Substitutions in a nanobody against a Hyphomicrobiales transcriptional regulator

The target is a transcriptional regulator from Hyphomicrobiales, possibly a single domain of it: MNRFEFIDRTHINPQTLEVWLQEEWLLPNAASTDMEFSDIDVARAALILDLKERLGVNDEGVGVILHLVDQVHGLRQFAASLMSTTSDEAIGKVGSSQL

The starting binder is a nanobody, numbered sequentially along its chain: QVQLQESGGGLVQPGGSLRLSCAASGFTSSSYYERWYRQAPGEEREFVAFISSKGRRINYADSVKGRFTISRDNGKNTLYLQMNSLKPEDTAVYFCVAITLNGDPSWGQGTQVTVSS

Predicted structure:
């Protein structure tokens, strides 16, 4: 989804989006020349809002949590790759990671 | 209004090395110069490498993994691409690209890399 759809879905203002991109709290598609967002990015934005506004986590804590979330995504993608190999042998697909 | 200038291209033999530079200027806080692309004649532009603005995330196209290294110097607003073990299929015009929050990418003029014996 583009920037306008993303802002509409997440209800963050454009200045907040700029800060989060500069902090690398949001990392859109690396291989796209458009500012491209996914449903994973929407869920990530919701997590950032929850951490900052409801839980009062400071910026350093948000950065640590998001780094750990990225590590979890990497491990789940690796596991899904193994399950896809196994599912050619009759096991179902592993779903995407959740926050 | 981001302006990008690539340099460091040239002619090299297979197995050789080149270091590309991309100097960025005129950018705003909503502009991100993080990516290298390349385009061979008659082909579409192909993603090569990405480094996030703080350098915390790095991605490569599978065709260049282990041979190319992206880096940046934020003090000089410059993006680098170290290309080792060059192959004839790496022959292309190499571009850096700045992506804006408003969705219109800005491309440099490109620098030619030619790998031939």
């Amino acid at each position: 989804m583009n920037r306008f759809e993303f802002i509409d879905r997440t209800h963050i203002n454009p200045q907040t989006l700029e800060v989060w991109l500069q902090e690398e709290w949001l990392l859109p598609n690396a291989a796209s020349t458009d500012m491209e967002f996914s449903d994973i990015d929407v869920a990530r934005a919701a997590l950032i809002l929850d951490l900052k506004e409801r839980l009062g986590v400071n910026d350093e804590g948000v950065g640590v949590i998001l780094h750990l979330v990225d590590q979890v995504h990497g491990l789940r993608q690796f596991a899904a790759s193994l399950m896809s190999t196994t599912s050619d042998e009759a096991i179902g697909k592993v779903g995407s990671s959740q926050l | 209004q981001v302006q990008l200038q690539e340099s460091g291209g040239g002619l090299v033999q297979p197995g050789g090395s080149l270091r590309l530079s991309c100097a960025a200027s005129g950018f705003t806080s909503s502009s991100y110069y993080e990516r290298w692309y390349r385009q061979a004649p008659g082909e579409e532009r192909e993603f090569v490498a990405f480094i996030s603005s703080k350098g915390r995330r790095i991605n490569y196209a599978d065709s260049v993994k282990g041979r190319f290294t992206i880096s940046r110097d934020n003090g000089k607003n410059t993006l680098y691409l170290q290309m080792n073990s060059l192959k004839p299929e790496d022959t292309a015009v190499y571009f850096c690209v700045a992506i804006t929050l408003n969705g219109d990418p800005s491309w440099g003029q490109g620098t030619q890399v030619t790998v031939s014996s």

All structures and effects on binding described here are computed, and none has been tested by experiment.

With the starting nanobody as the template, what does Ser52Thr in CDR2 do? Result: the variant ranks lower. Ser52 hydrogen-bonds to target Glu24. Threonine keeps the hydroxyl and adds only a methyl group, yet the variant has no reliable placement on the target, so contacts cannot explain the drop. The template stays.

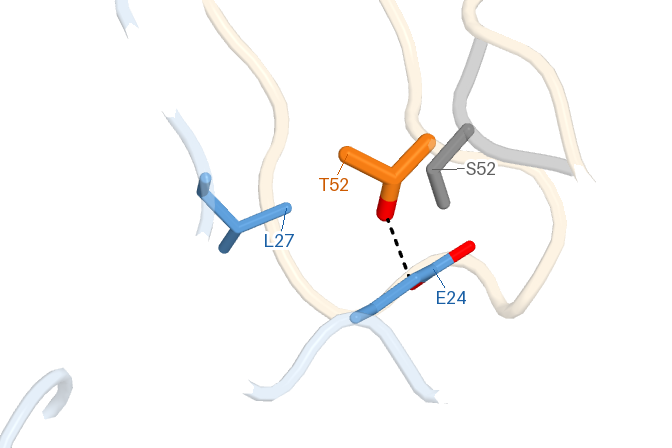
Ser52Thr near target Glu24 and Leu27, with the old side chain gray, the new one orange and target residues blue. Throughout, dashed lines are the polar contacts of just the one model drawn; the text counts only contacts that most of the models share.

What happens when Arg57Tyr in CDR2 joins Asn102Lys and Pro105Ser in CDR3? Result: predicted affinity rises, and this variant becomes the template. Arg57 hydrogen-bonded to the backbone of target Leu27 and Pro28 and lay against Leu27, whereas tyrosine rests its ring on target Glu24 and Leu27. Asn102 only grazed target Arg3, but the longer, positive lysine packs against target Glu18 and forms a salt bridge with it. Ser105 gives up most of proline's contact with target Thr33.

The binder also shifts. Its Tyr33 gains contacts with target Leu21 and Leu27, while Val97 leaves target Thr33 and Leu101 loses a backbone hydrogen bond to target Arg3. The new packing and charge pair plausibly outweigh the losses, though no single substitution can take the credit.

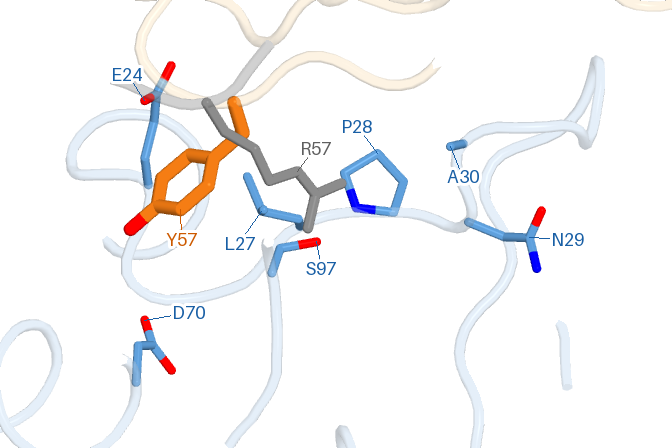
Arg57Tyr among target Glu24, Leu27, Pro28 and Asp70.

How do Ser31Arg and Tyr33Leu in CDR1 fare alongside Ser52Thr? Result: computed binding goes down sharply, and no dependable complex emerges. In the template, Ser31 just brushes target Gln22, while Tyr33 covers target Leu21, Leu27 and Pro28 and hydrogen-bonds to the Leu21 backbone. Leucine may be a poor replacement for that broad ring, but the other two substitutions could share the blame.

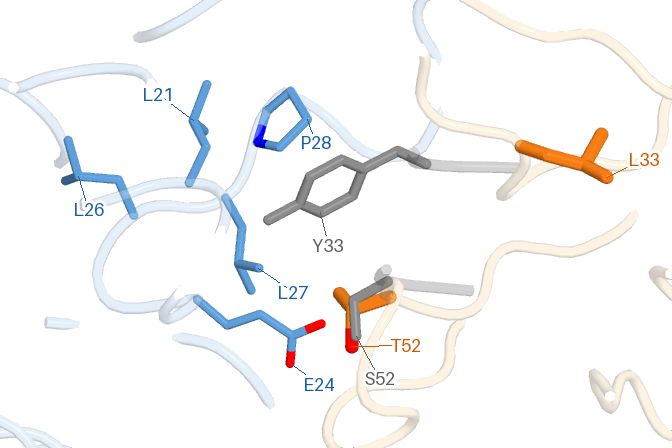
Tyr33Leu and Ser52Thr, laid onto the template's pose, near target Leu21, Glu24, Leu27 and Pro28.

What about Ser53Pro, alone in CDR2? Result: the variant is expected to be a stronger binder and takes over as the template. Ser53 hydrogen-bonded to target Glu24 through both backbone and side chain. Proline can donate neither bond and makes only light contact, while framework Tyr37 gains a hydrogen bond to the backbone of target Ser32. The local contacts do not explain the gain. Proline restricts backbone motion, so it may hold CDR2 in a useful shape.

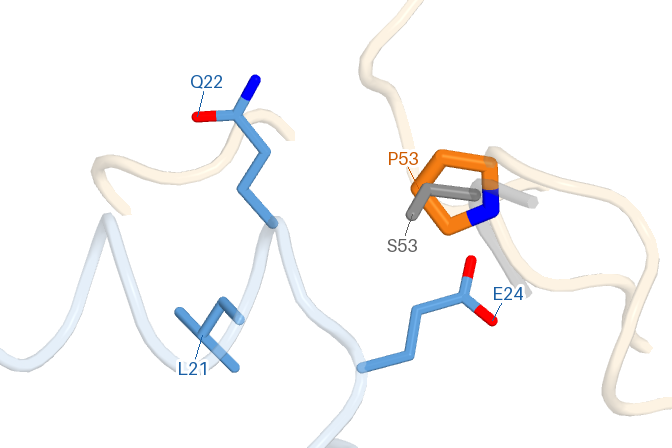
Ser53Pro beside target Leu21, Gln22 and Glu24.

Suppose Pro53Ser restores the serine, together with Ser31Ala in CDR1 and Ile99Val in CDR3? Result: predicted affinity falls, and the template is kept. Ser53 regains its bonds to target Glu24, but Ala31 has no steady contact. Ile99 packed against target Asp34 and Met35, and the shorter valine only skims target Thr33. Binder Tyr37 loses its bond to target Ser32, and binder Tyr33 and Leu101 lose some packing. The result fits a preference for Pro53 without isolating it.

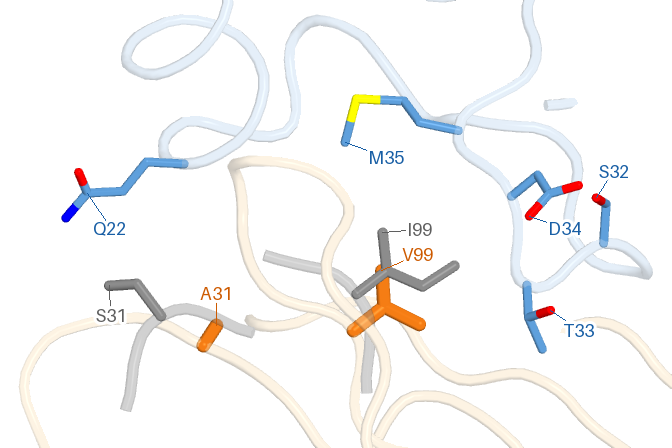
Ile99Val and Ser31Ala with target Gln22, Thr33, Asp34 and Met35.

How does Ser52Thr behave next to Pro53? Result: it ranks lower than the template. Threonine keeps the hydrogen bond to target Glu24 and adds packing there. Elsewhere, however, binder Tyr33 loses contact with target Leu27, Arg35 its packing on target Ala30, and Leu101 its contact with target Glu18. In this setting, the extra methyl may alter how the whole binder sits.

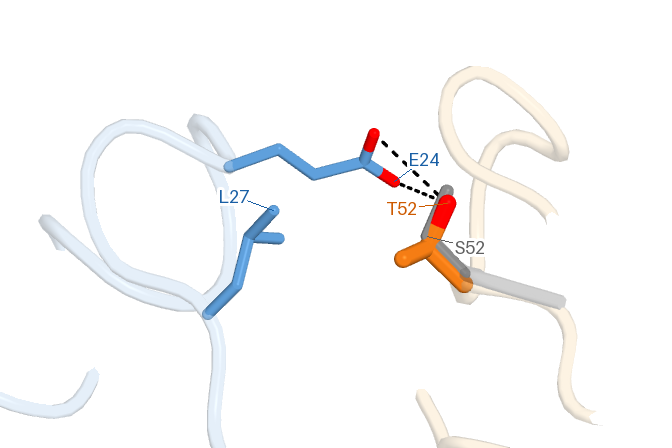
Ser52Thr beside target Glu24 and Leu27.

What follows from Ser52Asn and Lys54Arg in CDR2, plus Ile99Met? Result: the variant is expected to be a much weaker binder. It finds no convincing position, so only the old contacts are known: Ser52 and Lys54 both hold target Glu24, and Ile99 lies against target Asp34 and Met35. Two larger side chains around one glutamate may crowd it, although the methionine's part is unknown.

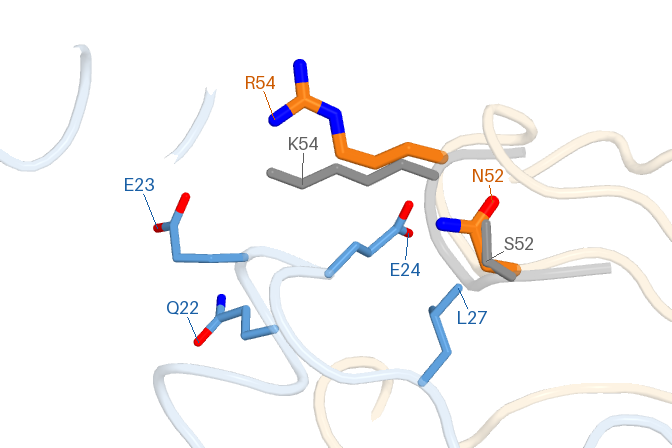
Lys54Arg and Ser52Asn, laid onto the template's pose, near target Glu23, Glu24 and Leu27.

Where do Tyr33Met and Arg35Tyr in CDR1 lead when combined with Phe50Lys in CDR2? Result: predicted affinity is far lower. Met33 still touches target Leu27 and Pro28 but loses Leu21. Arg35 hydrogen-bonded to the backbone of target Asn29, Ala30 and Ser32, and tyrosine bonds to that of Pro28 instead. Phe50 rested on target Ala30, whereas lysine bonds to target Leu27 and Asn29.

The binder moves, and its Tyr37 trades backbone bonds along target Ala31 to Thr33 for one to Ala30. Arginine can donate hydrogen bonds to several carbonyls at once, which a single tyrosine hydroxyl cannot, so a loosened grip on this target loop is a likely contributor.

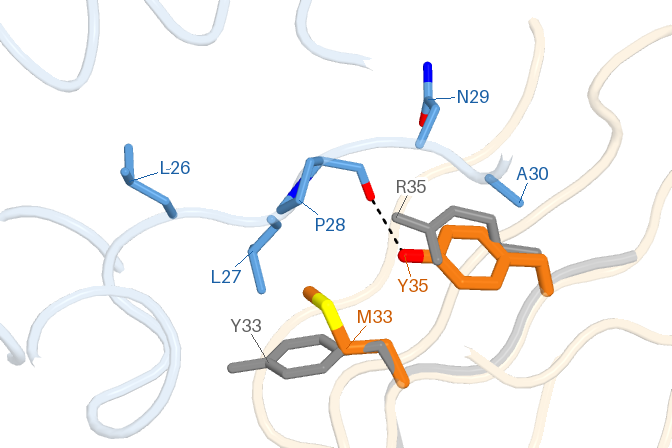
Arg35Tyr and Tyr33Met, with the old binder laid onto the new pose, along target Leu27 to Ala30.

And Ser31Arg with Tyr33Phe and Ile99Thr? Result: computed binding goes up, and all three enter the template. The long Arg31 packs against target Gln22, which serine hardly reached. Phe33 lacks the hydroxyl and loses the hydrogen bond to target Leu21, but its ring sits on target Leu21, Pro28 and Met35, a nonpolar patch that suits it. Thr99 makes only faint contact, less than isoleucine did.

Binder Arg35, Val97 and Ser105 all gain contacts with target Thr33, while Tyr37 loses two backbone bonds and Lys102 its salt bridge. Better packing may account for the gain, but the credit belongs to the set.

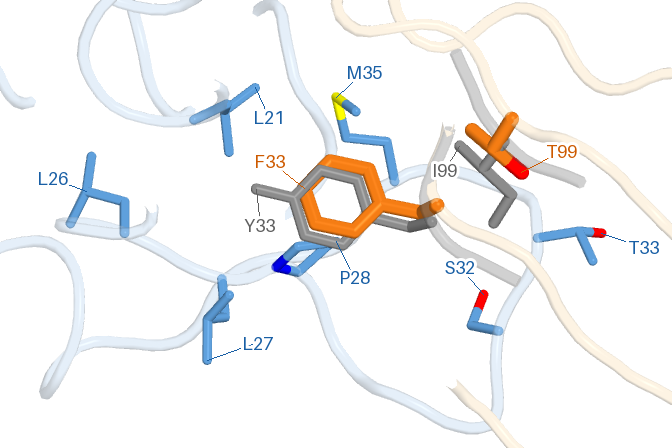
Tyr33Phe and Ile99Thr near target Leu21, Pro28, Thr33 and Met35.

What does Leu101Trp do in CDR3? Result: predicted affinity is lower, so leucine stays. Leu101 fits against Glu18, Leu21 and Gln22 on a target helix. Tryptophan keeps the first two contacts and loses Gln22. Its large, flat ring seems to follow this surface less well than the compact leucine.

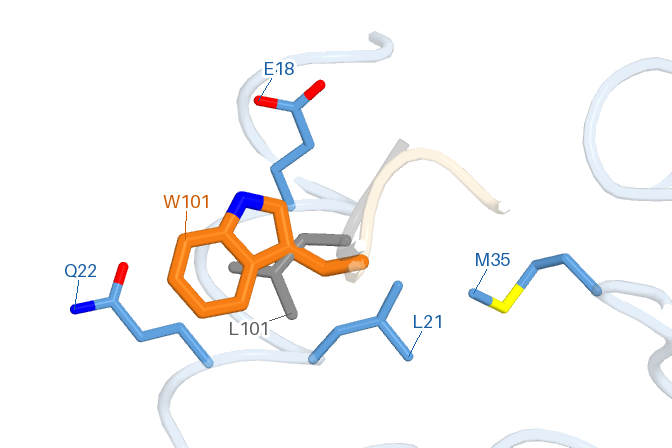
Leu101Trp against target Glu18, Leu21 and Gln22.

How about Leu101Pro, accompanied by Arg31Tyr and Phe50Leu? Result: the variant ranks far lower and has no trustworthy pose. The substitutions replace Leu101 and Arg31 on the target helix and Phe50 on target Ala30. Proline has less reach than leucine and could reshape CDR3, but its effect cannot be separated from the others.

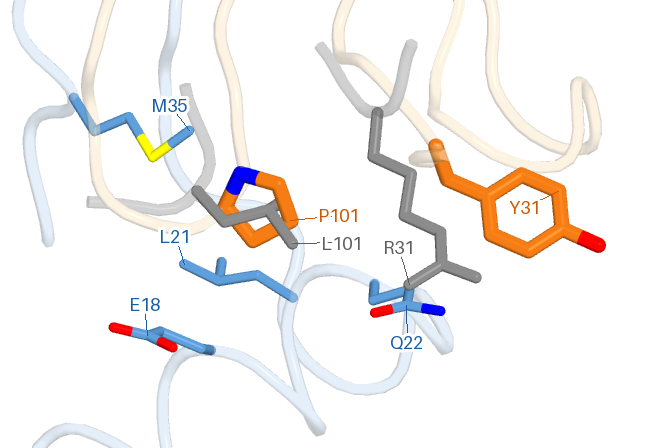
Leu101Pro and Arg31Tyr near target Glu18, Leu21 and Gln22.

What if Ser52Thr comes with Thr100Asp and Asp104Asn in CDR3? Result: computed binding is about the same, and the template stands. Thr52 keeps serine's bond and packing with target Glu24 and also reaches target Leu27. Binder position 100 hardly meets target Met35 before or after, and position 104 has no steady contact, which may explain why charge changes there are tolerated. Lys102 recovers its salt bridge to target Glu18 without a clear overall benefit.

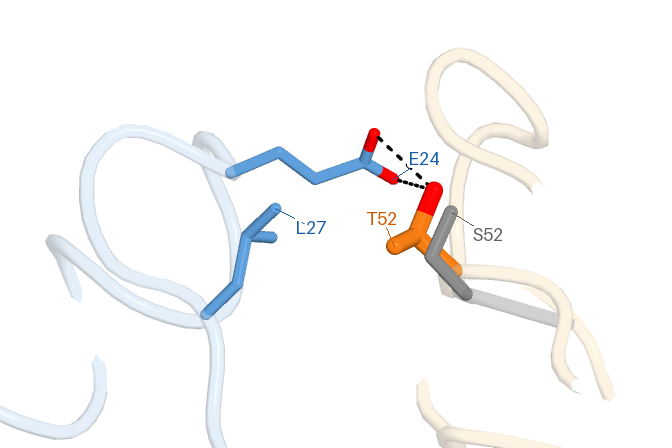
Ser52Thr with target Glu24 and Leu27.

How does Phe50Leu fare with Gly103Ser and Ser105Glu in CDR3? Result: predicted affinity falls steeply, with no well-defined complex. In the template, Phe50 covers target Ala30, Gly103 lies lightly by target Thr33 and Met35, and Ser105 hydrogen-bonds to the Thr33 backbone. Losing the ring, restricting a flexible glycine or adding a long, charged side chain could each disturb the fit to this loop.

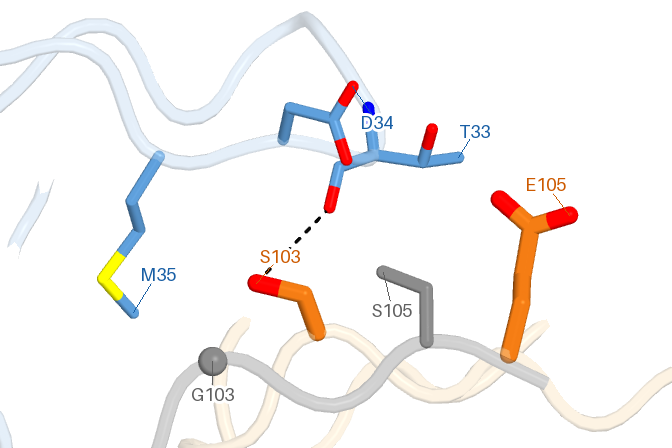
Gly103Ser and Ser105Glu near target Thr33, Asp34 and Met35.

What do Arg31Phe, Arg35Gly and Ser52Leu do together? Result: a much weaker binder is expected, and its position on the target is unresolved. Glycine removes the side chain that bonds to the backbone of target Asn29, Ala30 and Ser32. Leucine cannot supply serine's hydrogen bond to target Glu24, and the packing of Arg31 on target Gln22 is also at stake. Losing two polar anchors at once is a plausible cause.

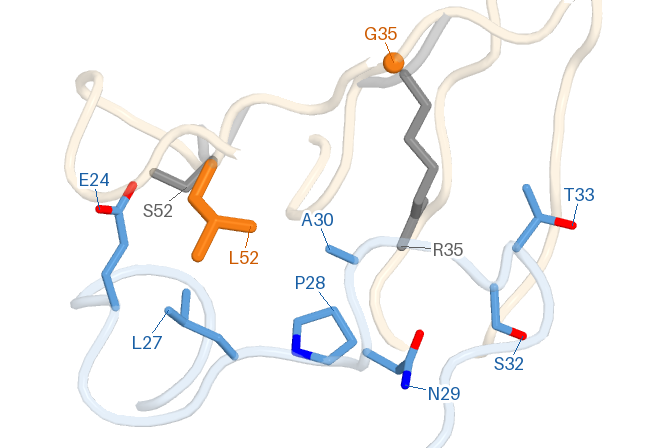
Arg35Gly and Ser52Leu, laid onto the template's pose, near target Glu24, Asn29, Ala30 and Ser32.

What comes of Phe50Leu, Lys54Tyr and Asn59Tyr, all in CDR2? Result: computed binding goes down a long way, again without a reliable placement. Phe50 and Asn59 both rest on target Ala30, and in this template Lys54 forms a salt bridge with target Glu23 that neutral tyrosine cannot make. Every variant with Phe50Leu has ranked far lower, but each carried other substitutions too.

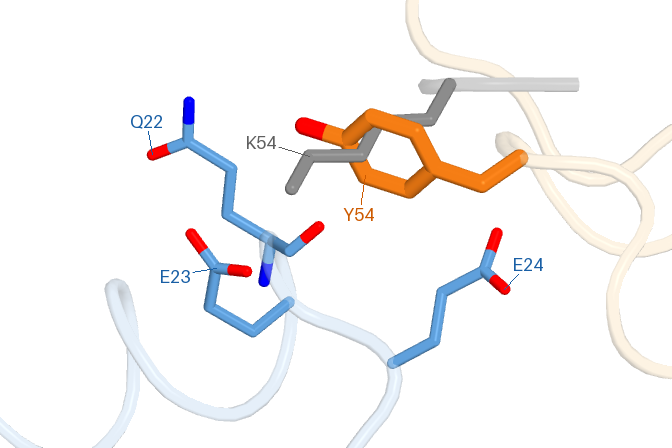
Lys54Tyr beside target Gln22, Glu23 and Glu24.

Take Arg31Ser, Phe50His and Lys54Phe together: what happens? Result: the variant ranks far lower, and its contacts cannot be assigned with confidence. Serine made little contact with target Gln22 earlier, histidine offers target Ala30 a smaller and more polar ring, and phenylalanine has no charge to pair with target Glu23. Any of these might contribute.

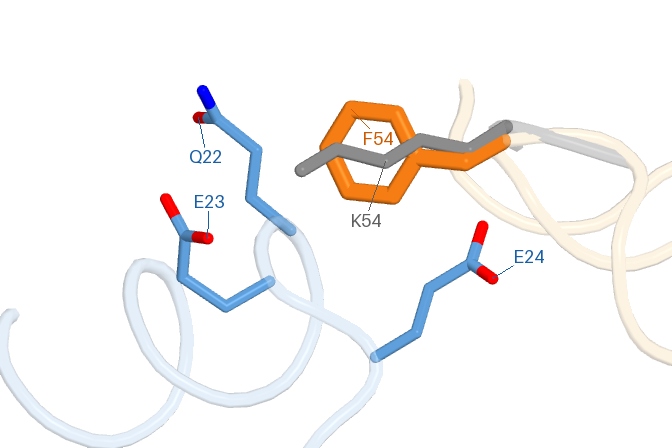
Lys54Phe, laid onto the template's pose, near target Gln22, Glu23 and Glu24.

What does Lys54Phe do by itself? Result: predicted affinity is much lower. Phenylalanine keeps the backbone hydrogen bond and the packing with target Glu24, but the salt bridge to target Glu23 disappears. Binder Arg35 also loses its packing on target Ala30, while Leu101 gains a backbone bond to target Arg3. This one substitution is enough for a large drop, which suggests that positive charge matters beside the two glutamates. Charge may not be the whole requirement, since the variant containing Lys54Arg also ranked far lower.

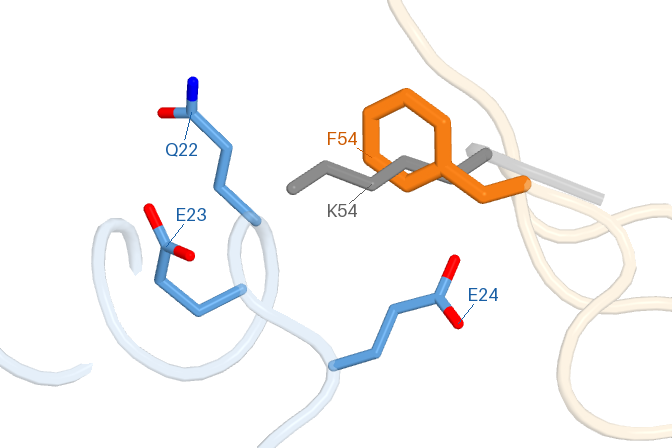
Lys54Phe next to target Glu23 and Glu24.

How does Arg31Thr combine with Arg56Asp and Tyr57Thr in CDR2? Result: computed binding goes down heavily, and no credible pose is found. Arg56 lies against target Glu24, where aspartate would bring like charges together. Tyr57 packs against target Glu24 and Leu27 and hydrogen-bonds to target Asp70, a span that threonine is probably too short to cover. Position 31 also loses reach toward target Gln22.

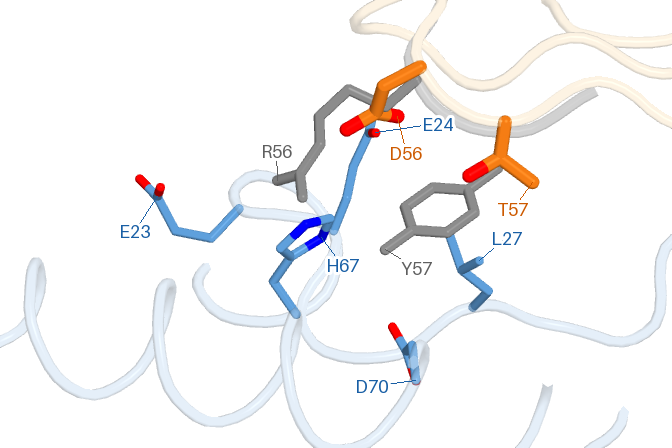
Tyr57Thr and Arg56Asp, laid onto the template's pose, near target Glu24, Leu27 and Asp70.

What does Ser52Thr alone do on the present template? Result: predicted affinity is essentially unchanged, and serine is retained. Both residues hydrogen-bond to target Glu24 and pack against it. The same substitution ranked lower on two earlier templates, so its cost appears to depend on the surrounding residues.

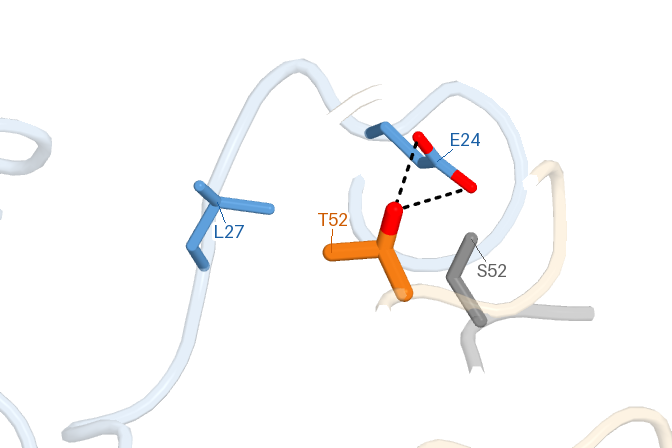
Ser52Thr alongside target Glu24 and Leu27.

The best design overall carries Ser31Arg, Tyr33Phe, Ser53Pro, Arg57Tyr, Ile99Thr, Asn102Lys and Pro105Ser. It ranks far higher than the starting nanobody, and its predicted interface is of moderate confidence.

Its sequence is: QVQLQESGGGLVQPGGSLRLSCAASGFTSSRYFERWYRQAPGEEREFVAFISPKGRYINYADSVKGRFTISRDNGKNTLYLQMNSLKPEDTAVYFCVATTLKGDSSWGQGTQVTVSS

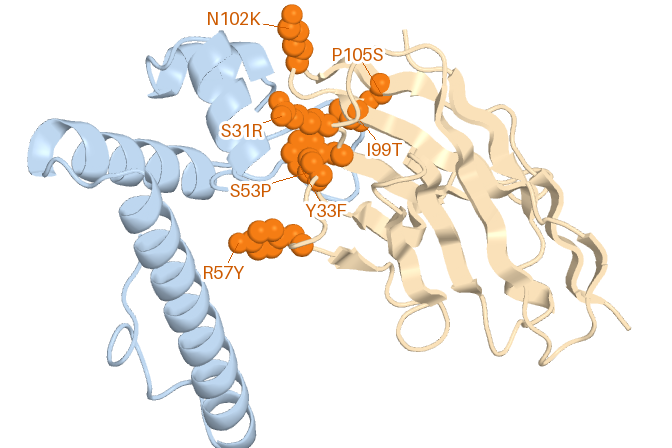
The whole final complex, with the target pale blue, the binder pale orange and side chains that differ from the start as orange spheres.

What, then, does this target want from a binder? At its acidic Glu23 and Glu24, the predictions favor a positive Lys54, a small hydroxyl side chain at binder position 52, and Pro53. Arg56 and Tyr57 complete that region, with the tyrosine reaching target Leu27 and Asp70. Along the target loop from Asn29 to Thr33, they favor backbone hydrogen bonds from binder Arg35, Tyr37 and Ser105, with the rings of Phe47 and Phe50 over the target's alanines. On the helix bearing target Glu18, Leu21 and Gln22, they favor a compact, nonpolar Leu101, supported by an aromatic Phe33 and the long side chains of Arg31 and Lys102.

The clearest things to avoid, from single substitutions, are phenylalanine in place of Lys54 and tryptophan in place of Leu101, while threonine at binder position 52 is neutral at best. Less certainly, because the evidence comes from combinations, the predictions disfavor replacing Arg35, removing the rings at binder positions 33, 50 and 57, and placing negative charge beside target Glu24.